# Sequence changes in a nanobody against human CD70

The target was the THD domain of human CD70 antigen: DVAELQLNHTGPQQDPRLYWQGGPALGRSFLHGPELDKGQLRIHRDGIYMVHIQVTLAICSSTTASRHHPTTLAVGICSPASRSISLLRLSFHQGCTIASQRLTPLARGDTLCTNLTGTLLPSRNTDETFFGVQWV

The starting nanobody, numbered sequentially rather than by an antibody scheme, was: EVQLVESGGGLVQPGGSLTLSCAASGFTVSDHFMAWYRQAPGKKRELVAGIFESGETFYMDSVKGRFTISRDNAKNSVYLQMNSLRAEDTAVYYCAAFLVDPGRPKSLTKYWGQGTLVTVSS

The two are predicted to dock like this:
Amino acid sequence: DVAELQLNHTGPQQDPRLYWQGGPALGRSFLHGPELDKGQLRIHRDGIYMVHIQVTLAICSSTTASRHHPTTLAVGICSPASRSISLLRLSFHQGCTIASQRLTPLARGDTLCTNLTGTLLPSRNTDETFFGVQWV
Amino acid sequence: EVQLVESGGGLVQPGGSLTLSCAASGFTVSDHFMAWYRQAPGKKRELVAGIFESGETFYMDSVKGRFTISRDNAKNSVYLQMNSLRAEDTAVYYCAAFLVDPGRPKSLTKYWGQGTLVTVSS
């Protein structure tokens, strides 16, 4: 099971979620096993997964990155509620790019959500912003 | 150089016990997810048990309560205690290490030992 996703869009007003897309028609992105459900990644098979994410902010400089309300990136299990847990939480304190990964158990039916909280927007460049999982 | 060397496999009667050992070199076992996999003839290699950096463990359902993964940081080694062995546990058992570079996504490198055969038969 493996997925490599590219950014589709950010959420509407007051929704910090990032919405993802993938598939052969989109070039470098793909899904084998996991599915997209309304832009969020759903796990189909129990197991240990490497969860990885990179987000680069689109209009960002060292001045922008050092604002007193830093932009934060979070990845977690957001559904079902009984399994809701934070997997990664990072802030853009010293740069415009965050890259991180974690090995974690996931279960069939888990939905992974990604939140970018703050006023800065992510880059839509697939080399700069991507999200994925790999079953181990 | 990363190396994993398994030992402890052999022939055992049903209901018996074995302890598998995996001696690691080239990295520190407590810094990474370590696991035992097994492969029966004609089957895909499957995860049996794992131990995270934190010490938290994971087991496949069919071995829960019978197998225990552990590590000894002083010996840089990982163990699989197998109790109440059944014929279906017959397989080649592999030690695996999952190394990631911090700050580089998709940097997972998997390392495997040579395997040690466990045969459970009367």

Every structure and binding outcome here came from computational prediction, not measurement.

1. Let us begin with P105F, in the binder's CDR3: a far worse binder, by prediction. The proline had rested against target H52, A99 and F130, whereas with phenylalanine the nanobody could not be placed reliably. Perhaps the larger ring did not fit, or the loop needed proline's rigidity. The starting design remained the running best.

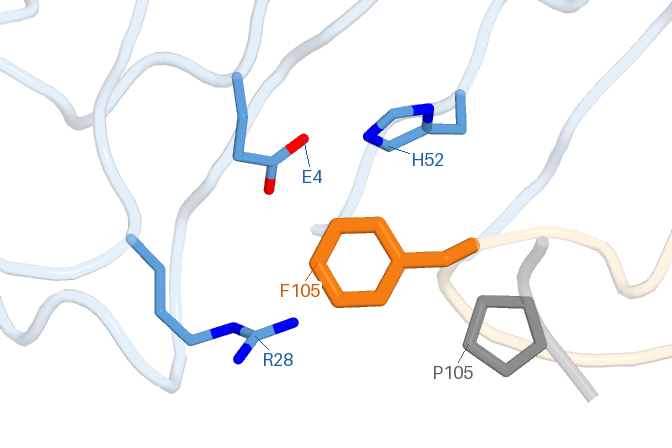
P105F near target E4, R28 and H52, with the old binder laid onto the new pose, the old side chain gray, the new one orange and target residues blue. Dashes in these pictures mark polar contacts in a single prediction; the discussion ignores those that don't recur across predictions.

2. On the next prediction, P102Y, also in CDR3, would make binding weaker. Proline had only grazed target Q101, and tyrosine brushed target A99 through R102 without settling against them. Meanwhile, binder P105 and K106 both lost target F130, which suggested that the proline had helped shape the loop. The change was dropped.

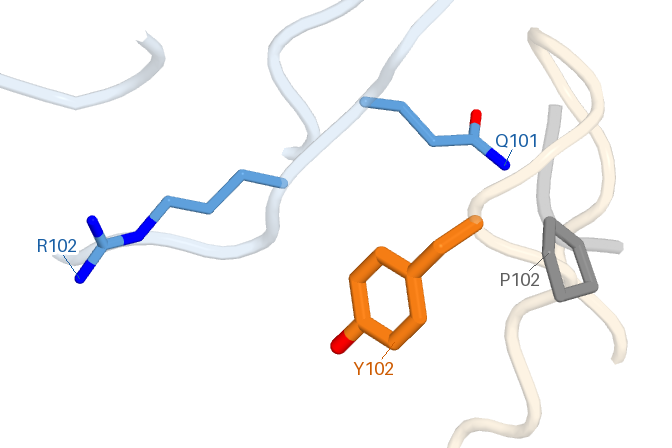
P102Y, with target Q101 and R102.

3. The CDR3 variant combining V100Y, K106R and L108F was expected to bind far more weakly than the running best. Binder V100 and L108 had lain against target M50, and binder K106 had formed a salt bridge with target E4. No dependable pose emerged afterward. Three bulkier side chains may have crowded the interface, but none could be blamed individually, and none was kept.

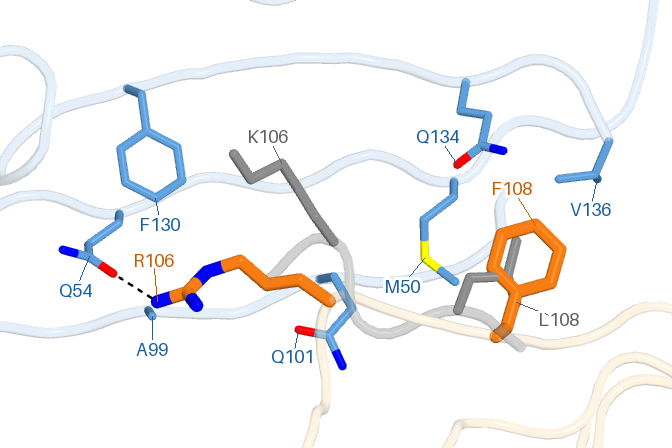
K106R and L108F, with target M50, Q54, A99, Q101, F130, Q134 and V136.

4. L99R, in CDR3, likely favored complex formation, according to the model. Neither leucine nor arginine held a steady contact with the target, so direct contacts did not explain the gain. Elsewhere, binder Y37 picked up packing against target V136, and binder L108 against target L103, hinting at an indirect effect. This variant became the running best.

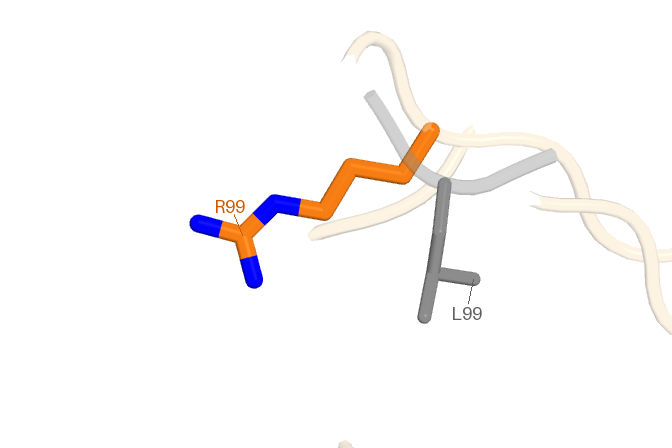
L99R, with no target residue close enough to be drawn.

5. Next door, V100S was computed to be an affinity-reducing change. Valine had touched target M50, Q101, R102 and L103, and serine retained only Q101. A small, polar side chain was presumably a poor partner for the target's methionine and leucine. Binder L47 also let go of target I48. Valine stayed.

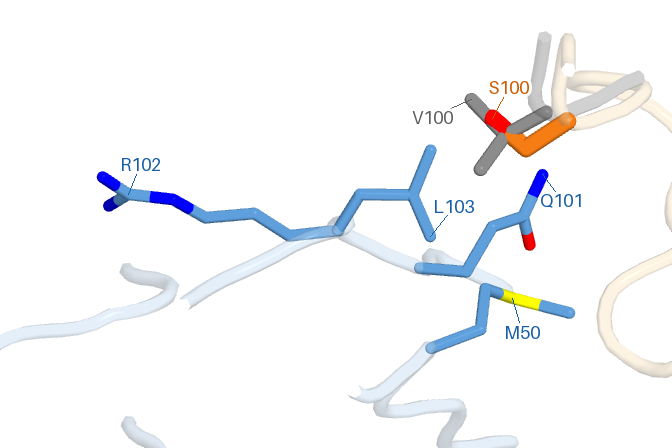
V100S, with target M50, Q101, R102 and L103.

6. Then came D101L, in the same loop: a worse binder, as modelled. A backbone hydrogen bond between this position and target Q101 gave way to a glancing contact. Although binder K106 gained such a bond, binder F98 lost target V136 and binder V100 lost target M50. The aspartate may have kept its neighbors in position, and it was retained.

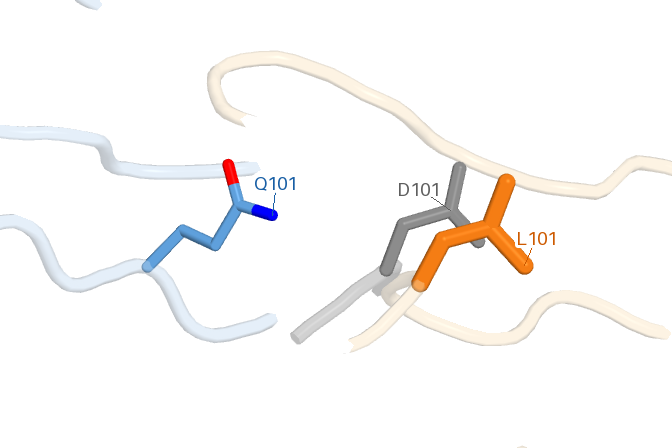
D101L, with target Q101.

7. On this round's prediction, F33L in CDR1 would make binding stronger. Leucine met the same target residues as phenylalanine, I48 and L103. Around it, binder F98 gained target I48 and binder L47 gained target G47, while binder Y37 lost target V136 and binder F52 lost target I48. The smaller hydrophobic side chain may have let the surfaces settle together differently. F33L joined L99R in the running best.

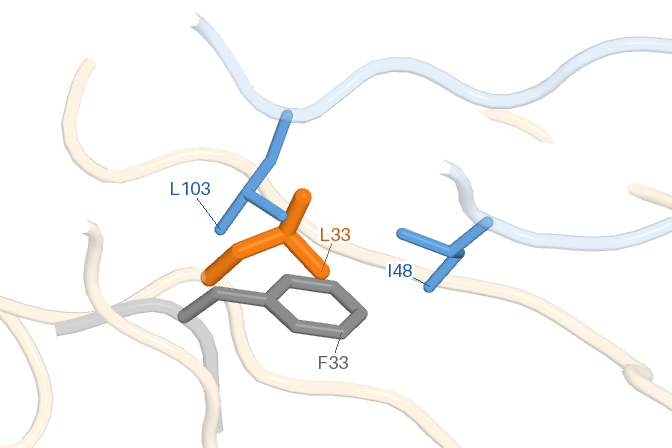
F33L, with target I48 and L103.

8. Back in CDR3, the L108V variant was predicted to bind more weakly than the running best, though with some doubt. Valine kept leucine's contacts with target M50 and V136 and added target L103, so local packing offered no clear explanation. Binder R104 did lose a backbone hydrogen bond to target Q101. The running best stood.

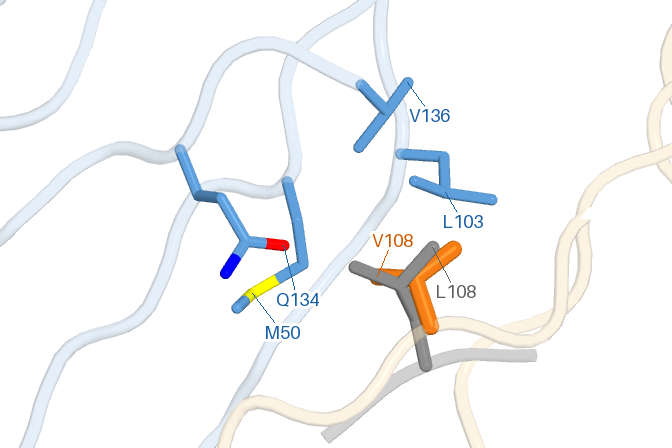
L108V, with target M50, L103, Q134 and V136.

9. L33M, in CDR1, likely left complex formation about the same, judging by the prediction. Methionine sat against target I48 and L103 just as leucine had. This nonpolar patch apparently accepted either of two similarly sized hydrophobic side chains. Leucine remained in place.

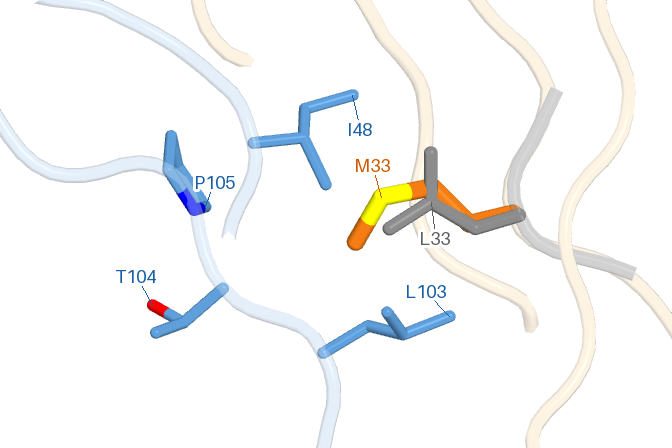
L33M, with target I48, L103, T104 and P105.

10. L33M together with the CDR3 changes K106G and K110T was computed to be roughly affinity-neutral. Glycine gave up the lysine's salt bridge to target E4, its packing against target H52 and F130, and its backbone hydrogen bond to target Q101. Threonine lost a faint contact with target V136. New backbone hydrogen bonds from binder D101 and P102 to target Q101 may have compensated. The set was not carried forward.

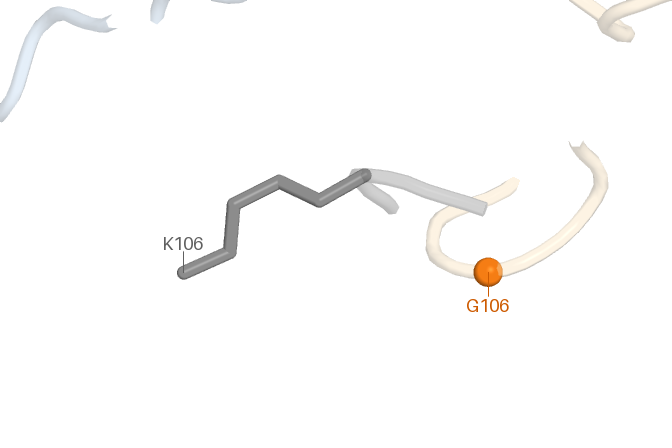
K106G, with the old binder laid onto the new pose and no target residue near enough to be drawn.

11. Next was A35W, in CDR1: a far worse binder, the prediction said. Alanine had just skimmed target I48, and tryptophan left the complex without a trustworthy arrangement. There was plausibly no room for so large a ring, although no new contacts were available to confirm a clash. Alanine stayed.

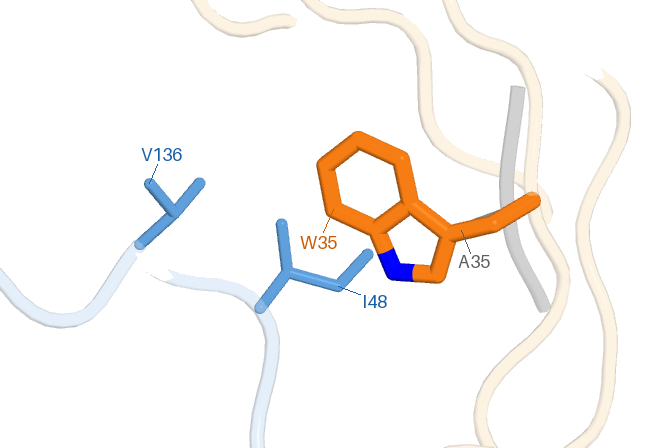
A35W, with target I48 and V136.

12. As modelled, V100Y on its own would make binding weaker. The tyrosine in CDR3 kept target M50, Q101 and L103, lost target R102, and added a hydrogen bond to target Q101. But binder L33 came away from both target I48 and L103. The long aromatic side chain may have propped that patch open, costing more than the hydrogen bond returned. The change was set aside.

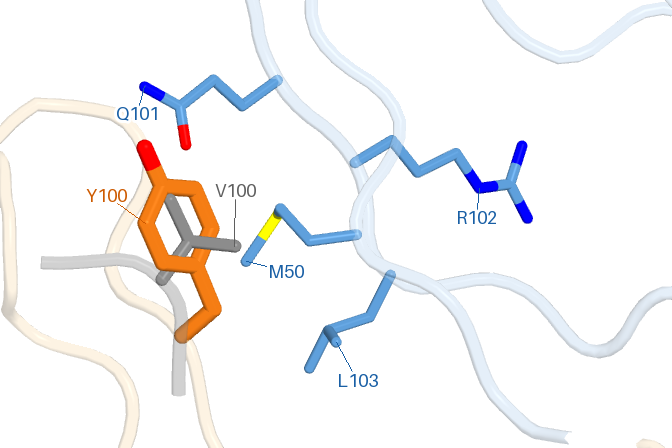
V100Y, with target M50, Q101, R102 and L103.

13. The K106I variant, in CDR3, was expected to show binding on par with the running best. Isoleucine gave up target F130 and the salt bridge to target E4, gained target M50, and preserved both the contact with target H52 and the backbone hydrogen bond to target Q101. Hydrophobic packing seemed a fair exchange for the charge pair. The running best was unchanged.

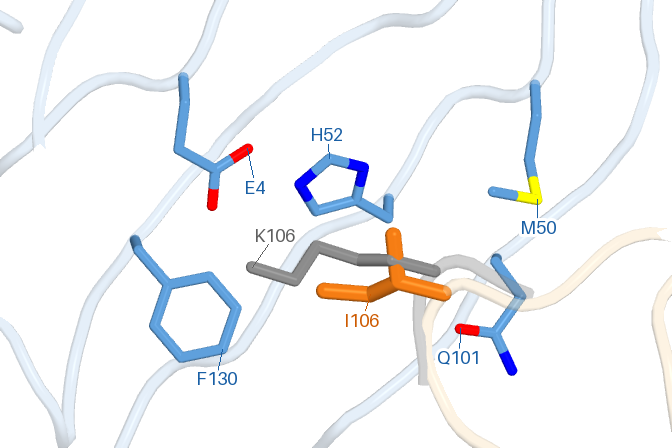
K106I, with target E4, M50, H52, Q101 and F130.

14. V100L, K106L and L108V, made together in CDR3, likely favored complex formation on this prediction. Binder L100 held target Q101, R102 and L103 but no longer M50. Binder L106 exchanged target E4 and F130 for M50, keeping target H52 and the backbone hydrogen bond to target Q101. Binder V108 added target L103 to M50 and V136. Recall that L108V alone had probably been unfavorable: the three aliphatic side chains may have fitted this surface as a group, and none could take sole credit. All three entered the running best.

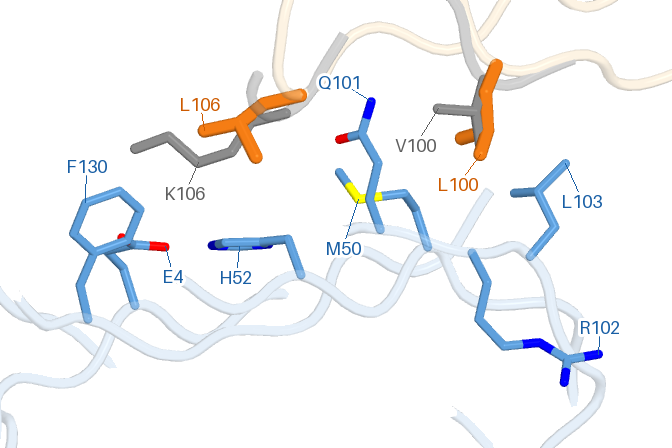
K106L and V100L, with target E4, M50, H52, Q101, R102, L103 and F130.

15. F52A in CDR2, with R99Y and P105Q in CDR3, was computed to be an affinity-reducing combination. Alanine lost the phenylalanine's packing against target T104 and P105. Binder position 99 still only brushed target L103, and the new glutamine made mere passing contacts with target Q54, A99 and Q101. Losing the phenylalanine ring was a plausible cause, but it was not tested separately. None of these changes was kept.

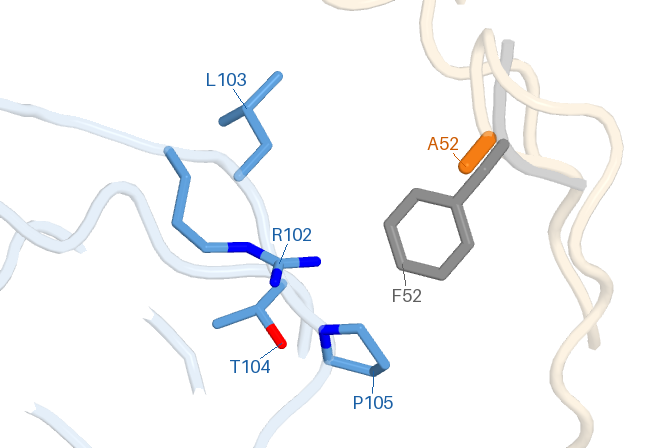
F52A, with target R102, L103, T104 and P105.

16. F58Y in CDR2, with R99Q and L106G in CDR3: a far worse binder, by prediction. Tyrosine kept target P105 but lost target I48, while glutamine, like arginine, scarcely reached target L103. Glycine preserved the backbone hydrogen bond to target Q101 but had no side chain to cover target M50 and H52. Thinner packing at two sites may have been responsible, though the contributions could not be separated. The set was discarded.

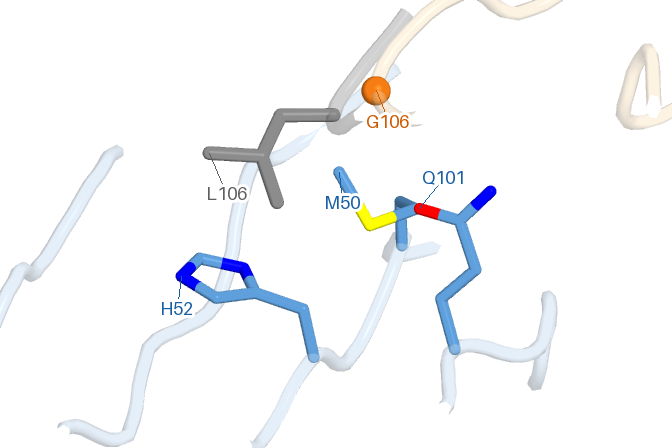
L106G, with target M50, H52 and Q101.

The best design overall came from round 14 and carried F33L, L99R, V100L, K106L and L108V. It was predicted to bind far better than the start, with a confidently modelled interface.

Its sequence was: EVQLVESGGGLVQPGGSLTLSCAASGFTVSDHLMAWYRQAPGKKRELVAGIFESGETFYMDSVKGRFTISRDNAKNSVYLQMNSLRAEDTAVYYCAAFRLDPGRPLSVTKYWGQGTLVTVSS

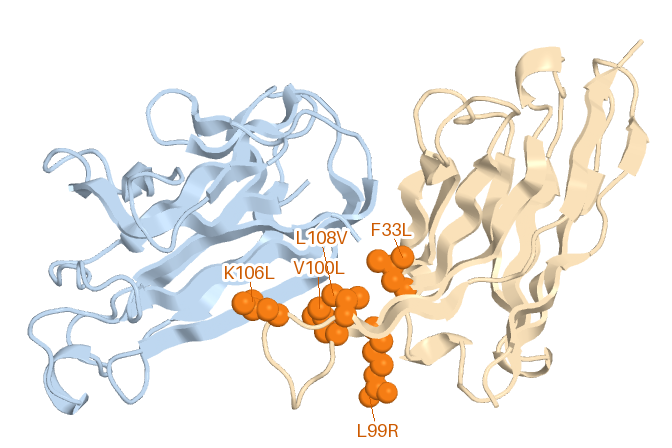
The whole final complex, with the target pale blue, the binder pale orange and the side chains that differ from the start as orange spheres.

So what did this target want from a binder? The predictions favored hydrophobic cover for target I48, M50 and L103 in the strands and V136 in a loop. Medium-sized aliphatic side chains suited that job: leucine or methionine at binder position 33, and binder L100, L106 and V108 as a set, with a backbone hydrogen bond to target Q101. Binder L47, F58 and F98 also covered target I48, binder F52 lay against target T104 and P105, and binder K110 met target V136. Arginine was favored over leucine at binder position 99 despite little direct contact, while the salt bridge to target E4 appeared dispensable.

The predictions argued against large aromatic replacements for binder A35, P102 and P105, against serine or tyrosine at binder position 100, and against leucine in place of binder D101. Less certainly, because those changes came in groups, they also favored keeping the side chains of binder F52, F58 and L106 as they were.